Client: The target is a Trm112p-like protein from Nitrososphaerota: MNKTMIDILACPIDKNHPLELFEIKEKENVVSEGALFCPKCSRFYPIIEEIPIMLPDELRDKKQEIQFLENFKDKLPEKIITKANPWHL

The starting nanobody, numbered sequentially, is: EVQLVESGGGLVQPGRSLTLSCAASGFSISDAVTGWYRQAPGKQRELVAAIIEDSILYADSVKGRFTISRDNAKNSIYLQMNSLRPEDTALYYCAAYALIDGKLRRYWGQGTQVTVSS

Computed backbone of the complex, before any changes:
Amino acid sequence: MNKTMIDILACPIDKNHPLELFEIKEKENVVSEGALFCPKCSRFYPIIEEIPIMLPDELRDKKQEIQFLENFKDKLPEKIITKANPWHL
Amino acid sequence: EVQLVESGGGLVQPGRSLTLSCAASGFSISDAVTGWYRQAPGKQRELVAAIIEDSILYADSVKGRFTISRDNAKNSIYLQMNSLRPEDTALYYCAAYALIDGKLRRYWGQGTQVTVSS
Repeated sequence: MNKTMIDILACPIDKNHPLELFEIKEKENVVSEGALFCPKCSRFYPIIEEIPIMLPDELRDKKQEIQFLENFKDKLPEKIITKANPWHL
Repeated sequence: EVQLVESGGGLVQPGRSLTLSCAASGFSISDAVTGWYRQAPGKQRELVAAIIEDSILYADSVKGRFTISRDNAKNSIYLQMNSLRPEDTALYYCAAYALIDGKLRRYWGQGTQVTVSS
């Protein structure tokens, strides 16, 4: 995800803008792994291979995303790791 | 069985236009994150454009020249490429992230070649 995209992205659930960006891996102003966070509904959206997975809860993979949170619990804030919707650690 | 089939690539002169198509089967594109990537010789694959719910993302290098769209009734994704430049020469891939059997998976097409040359 190019970092400038944060200026146009809105939460798919509540249309809140702007979202908060948390970078895990970056190359040349492109975030390849990270998370977006909606402060309005407290949902997080993983960024995988440059694309934020901004889908409704029923179209998301809970097991994969719990593993994502475990893998990066030392790189993401508590509001994502232990308190975010739709699921957390 | 999930498939993504690209078409519409070819050889075109600089400044011309080309439309790529991607027909999807085995899932609904309305339930997926979909996009176009490209890979030029000797370079890493890069995101060109993506449809994410109500939002559309473009690479900075194609903004204002390329337009991504979808037709849910035909289960197809399109890339309209205008004002083509030699730097747009690449193999173009359709991609989708979709939940299949409870797992989010990424699917790639085989690619369609776009060559922009005099």

Consultant: Every structure and binding outcome here is computed rather than measured.

Client: If I introduce Asp31 to Ser and Ser55 to Asp into the binder, does predicted binding go down?

Consultant: The starting design, our parent, has no reliable pose, so its contacts are unknown. Yes, predicted binding drops. The variant cannot be placed either, leaving the loss unexplained.

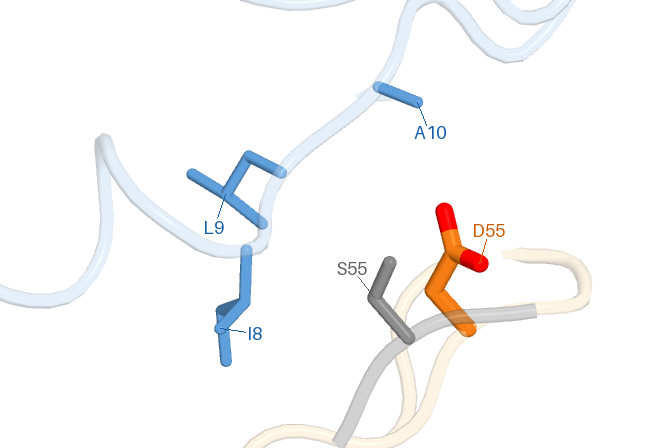
Ser55 to Asp near target Ile8, Leu9 and Ala10, with the old side chain gray, the new orange and the target blue. The close-ups each come from a single predicted structure, whose polar contacts are dashed; a bond that most other predictions lack is treated as absent in the text.

Client: Does the variant with Tyr97 to Met and Leu104 to Thr, in CDR3, retain less predicted affinity than the parent?

Consultant: Yes, it retains less, with no dependable structure to say why.

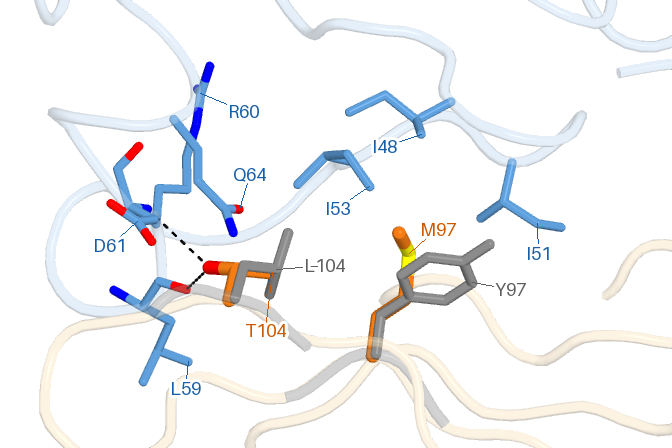
Tyr97 to Met and Leu104 to Thr near target Ile48, Ile53 and Asp61.

Client: Might Ile52 to Val in CDR2, with Leu99 to Tyr in CDR3, make a weaker binder?

Consultant: Yes, it is predicted to be weaker. Its placement remains uncertain.

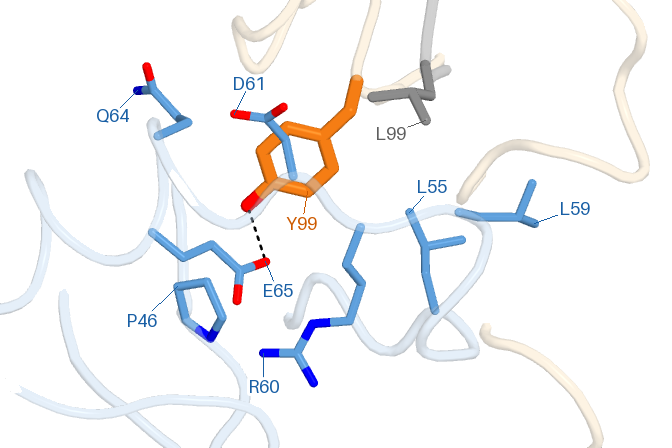
Leu99 to Tyr near target Leu55, Leu59 and Asp61.

Client: Do Asp31 to Met and Ala32 to Val in CDR1, plus Leu99 to His, improve recognition?

Consultant: No, predicted recognition worsens, again without trustworthy contacts. The starting design remains the parent.

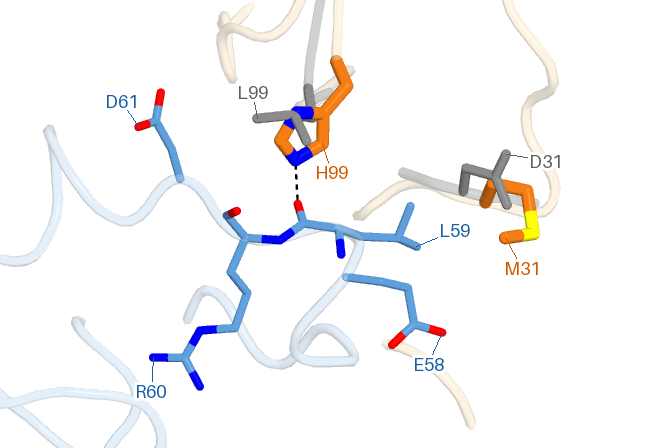
Asp31 to Met and Leu99 to His near target Glu58, Leu59 and Asp61.

Client: If I introduce Leu57 to Met in CDR2 and Arg106 to Lys in CDR3, does binding go down?

Consultant: No, predicted binding goes up, and this becomes the parent. A credible pose emerges: Met57 lies against target Met1, Met5 and Ile51, while Lys106 forms a salt bridge with target Glu49. Flexible methionine plausibly suits that nonpolar patch, though either substitution could be responsible.

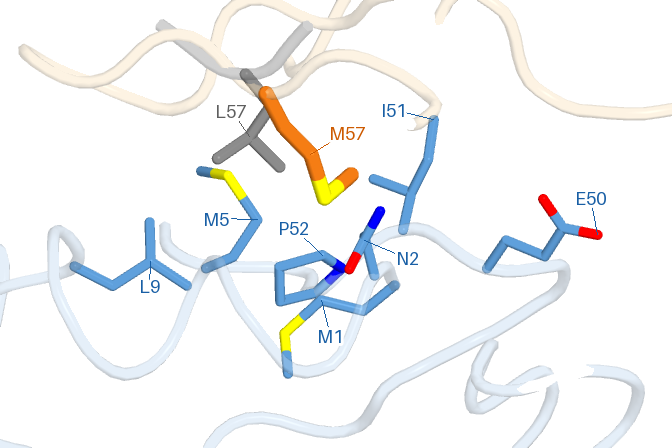
Leu57 to Met near target Met1, Met5 and Ile51.

Client: Binder Glu53 touches target Pro12, and binder Tyr97 touches target Ile48 and Ile53. Does Glu53 to Arg with Tyr97 to Leu leave less affinity?

Consultant: Yes, far less is predicted, and the pose becomes uncertain. Reversing the charge or losing the aromatic ring could be the cause.

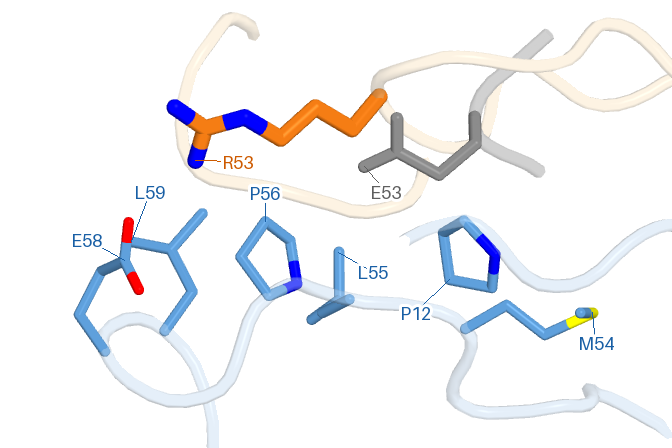
Glu53 to Arg near target Pro12, Met54 and Pro56.

Client: Binder Ile52 rests on target Pro52 and Met54, and binder Leu99 on target Leu59 and Asp61. Would Ile52 to Asp with Leu99 to Met make a weaker binder?

Consultant: Yes, much weaker in the prediction, with no reliable pose. Burying a charge against nonpolar side chains is probably costly, although that substitution is not isolated.

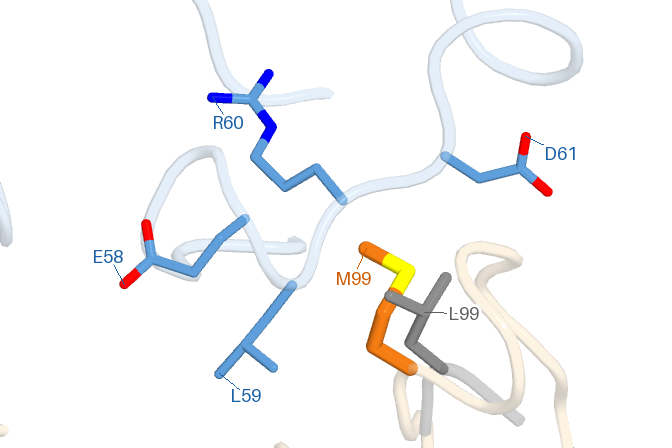
Leu99 to Met, overlaid on the parent's pose, near target Leu59 and Asp61.

Client: Binder Ser55 only grazes target Ile8 and Leu9. Does Ser55 to Tyr, with Leu99 to Ser, improve recognition?

Consultant: Yes, predicted recognition improves, and both carry forward. Tyr55 covers those two residues and hydrogen-bonds to the backbone of target Ala10. Ser99 gives up target Asp61 but still touches target Leu59, adding a hydrogen bond to its backbone. Both may help by pairing packing with a well-placed hydroxyl.

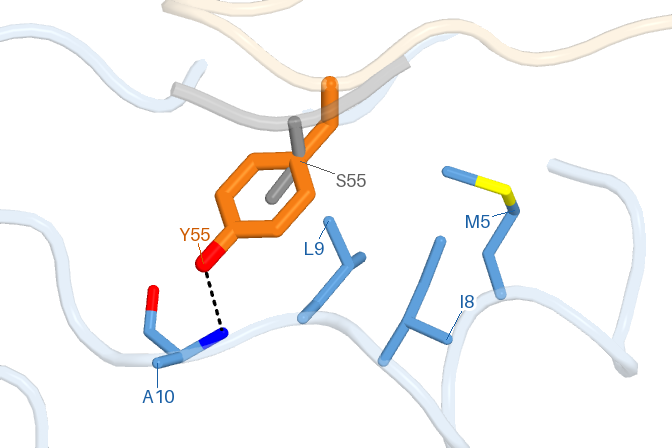
Ser55 to Tyr near target Ile8, Leu9 and Ala10.

Client: With those contacts in place, if I introduce Ile52 to Val, Tyr97 to Trp and Ser99 to Leu, does binding go down?

Consultant: Yes, it is predicted to drop. Val52 keeps target Met54 but loses target Pro52, while Trp97 touches the same isoleucines as tyrosine. Leu99 regains target Asp61 but cannot make serine's hydrogen bond. That missing bond or valine's shorter reach may explain the drop.

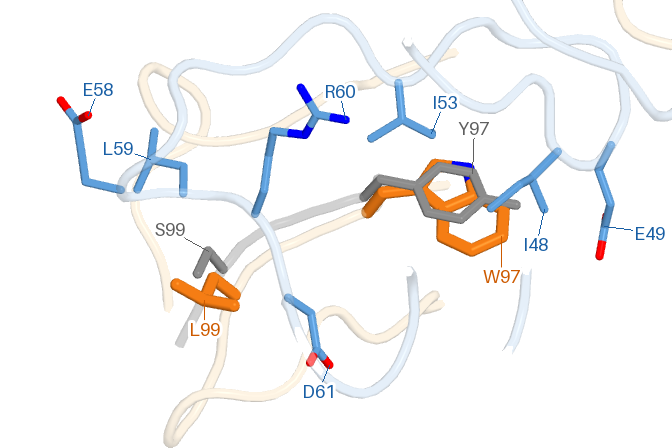
Tyr97 to Trp and Ser99 to Leu near target Ile48, Ile53 and Leu59.

Client: Binder Ala50 sits against target Ile51. Does the variant with Ala50 to Leu and Ile52 to Val retain less affinity?

Consultant: Yes, far less is expected, and it cannot be placed with confidence. Leucine may crowd a tight spot, though Val52 also appears in two other weaker variants.

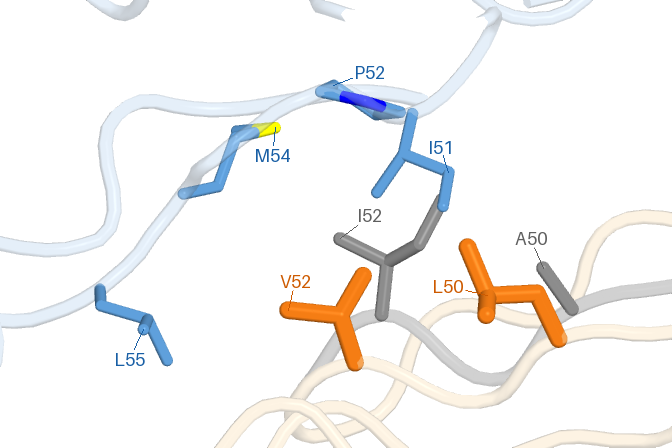
Ala50 to Leu and Ile52 to Val near target Ile51, Pro52 and Met54.

Client: In CDR2, Ile56 brushes target Met5, and Tyr58 hydrogen-bonds through its backbone to target Asn2. Might Ile56 to Leu with Tyr58 to Ser weaken binding?

Consultant: It is predicted to be stronger, in fact, giving a new parent. Leu56 still only brushes target Met5, and Ser58 has no steady contact. Binder Glu53 gains a salt bridge to target Lys15, but binder Tyr55 loses its hydrogen bond and packing on target Ile51 thins. These contacts do not clearly explain the gain.

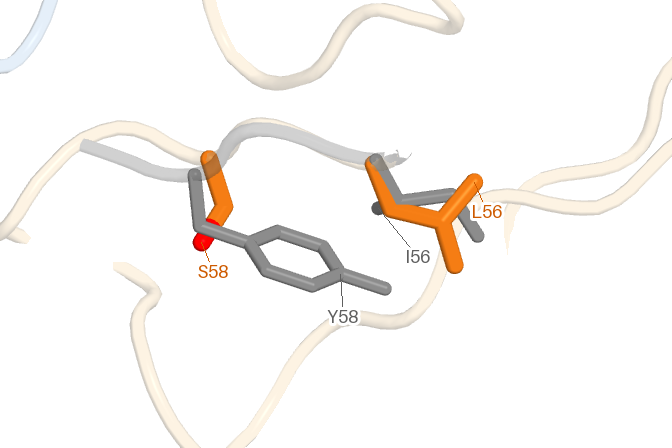
Ile56 to Leu and Tyr58 to Ser, with no target residue close enough to draw.

Client: Do Asp31 to Ile, Ala50 to Val and Leu104 to His improve recognition?

Consultant: In the parent, Asp31 touches target Leu59, and Ala50 now just grazes target Ile51. Leu104 rests on target Ile53, its backbone hydrogen-bonding to target Asp61 and Gln64. Predicted recognition worsens greatly, and no dependable pose remains. Bulk at 50 or polarity at 104 may be to blame.

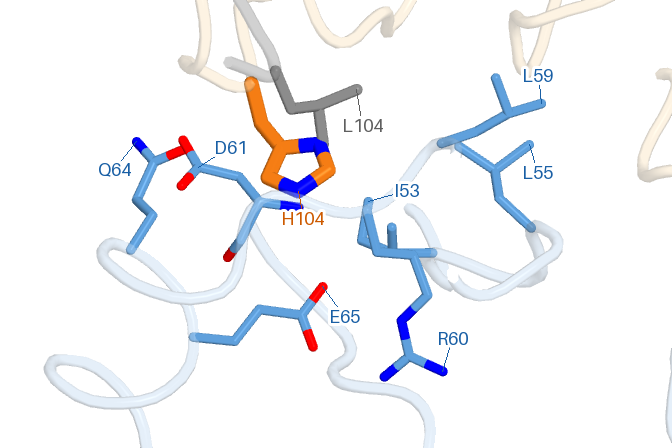
Leu104 to His near target Ile53, Asp61 and Gln64.

Client: Binder Tyr55 still covers target Ile8 and Leu9, and binder Ser99 bonds to target Leu59. If I introduce Tyr55 to Trp and Ser99 to Val, does binding go down?

Consultant: Yes, predicted binding drops sharply. Trp55 spans target Ile8, Leu9 and Ala10, hydrogen-bonding to the Ile8 backbone. Val99 touches target Leu59 and Arg60 without serine's hydrogen bond, and binder Glu53 loses its salt bridge. Lost polar contacts may outweigh the added packing.

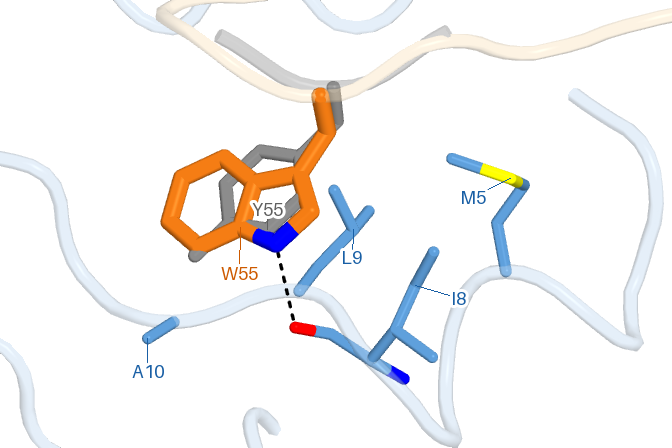
Tyr55 to Trp near target Ile8, Leu9 and Ala10.

Client: Val33 in CDR1 contacts target Ile51 and Leu55, while Gly102 in CDR3 hardly reaches target Arg60 and Asp61. Does Val33 to Thr with Gly102 to Lys leave less affinity?

Consultant: No, the variant holds more predicted affinity and becomes the parent. Thr33 keeps only target Ile51, Lys102 meets target Glu58, and binder Leu104 adds packing against target Asp61 and Gln64. Positive charge may suit this acidic stretch, although Lys102 shows no salt bridge.

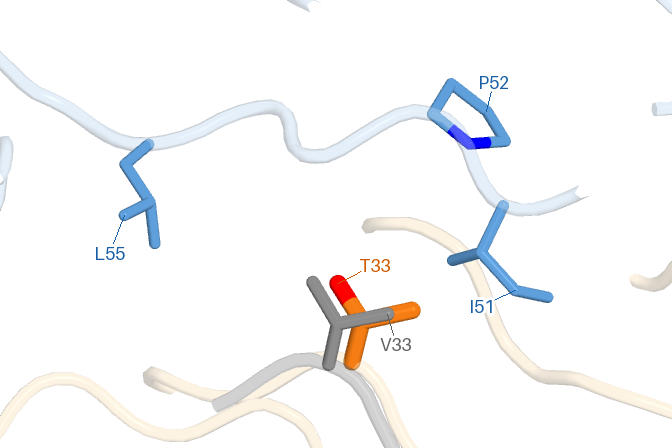
Val33 to Thr near target Ile51, Pro52 and Leu55.

Client: Would Ser58 to Asn, Tyr97 to Phe and Lys103 to Thr make a weaker binder?

Consultant: Ser58 skims target Asn2, and Lys103 skims target Asp61. Tyr97 now hydrogen-bonds to target Glu49 and touches target Ile51 and Ile53. The variant is predicted to be stronger and carries forward. Asn58 makes a backbone hydrogen bond to target Asn2, Phe97 packs against all three of tyrosine's partners, and Thr103 stays marginal. Binder Tyr37 gains a hydrogen bond to the target Glu49 backbone, perhaps compensating for the lost hydroxyl, but no substitution earns sole credit.

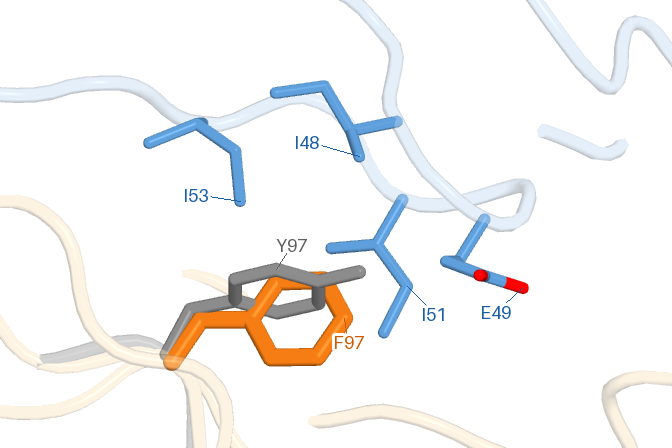
Tyr97 to Phe near target Glu49, Ile51 and Ile53.

Client: Binder Ile52 still lies on target Pro52 and Met54, and binder Ser99 and Thr103 keep their contacts. Do Ile52 to Tyr, Ser99 to Gly and Thr103 to Ile improve recognition?

Consultant: No, predicted recognition is far worse, with no reliable pose. Tyrosine may be too bulky, and glycine removes a bonding hydroxyl. The parent stays.

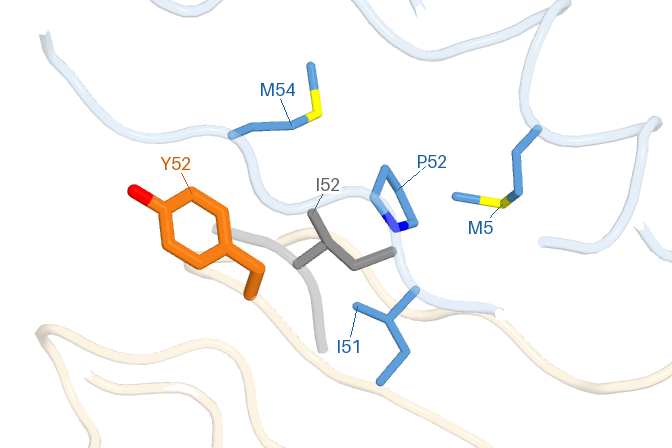
Ile52 to Tyr, overlaid on the parent's pose, near target Ile51, Pro52 and Met54.

Client: Which design is best overall?

Consultant: That parent, predicted to bind far better than the start. It carries Thr33, Tyr55, Leu56, Met57, Asn58, Phe97, Ser99, Lys102, Thr103 and Lys106: EVQLVESGGGLVQPGRSLTLSCAASGFSISDATTGWYRQAPGKQRELVAAIIEDYLMNADSVKGRFTISRDNAKNSIYLQMNSLRPEDTALYYCAAFASIDKTLRKYWGQGTQVTVSS

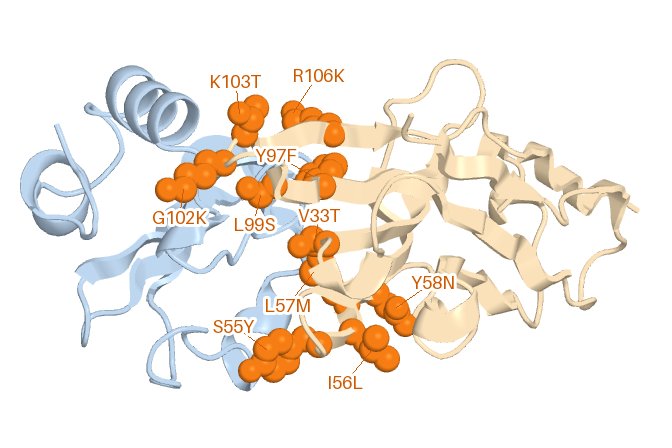
The final complex, target pale blue and binder pale orange, with substituted side chains as orange spheres.

Client: What does this target want from a binder?

Consultant: The predictions favor covering the target loop from Glu49 to Met54 with binder Ile52, Phe97 and Leu104, alongside small Ala50 and Thr33. The framework helps: Tyr37, Arg45 and Trp108 meet target Glu49, and Leu47 meets target Glu50 and Ile51. The target's nonpolar N-terminal stretch appears to suit flexible Met57 and aromatic Tyr55 on the binder, while the backbone of target Leu59 suits a small hydrogen-bond donor at binder position 99.

They disfavor variants that enlarge binder Ala50, replace Ile52 or Leu104, or remove the Ser99 hydroxyl. Since the substitutions always come in groups, each single-position preference remains an inference.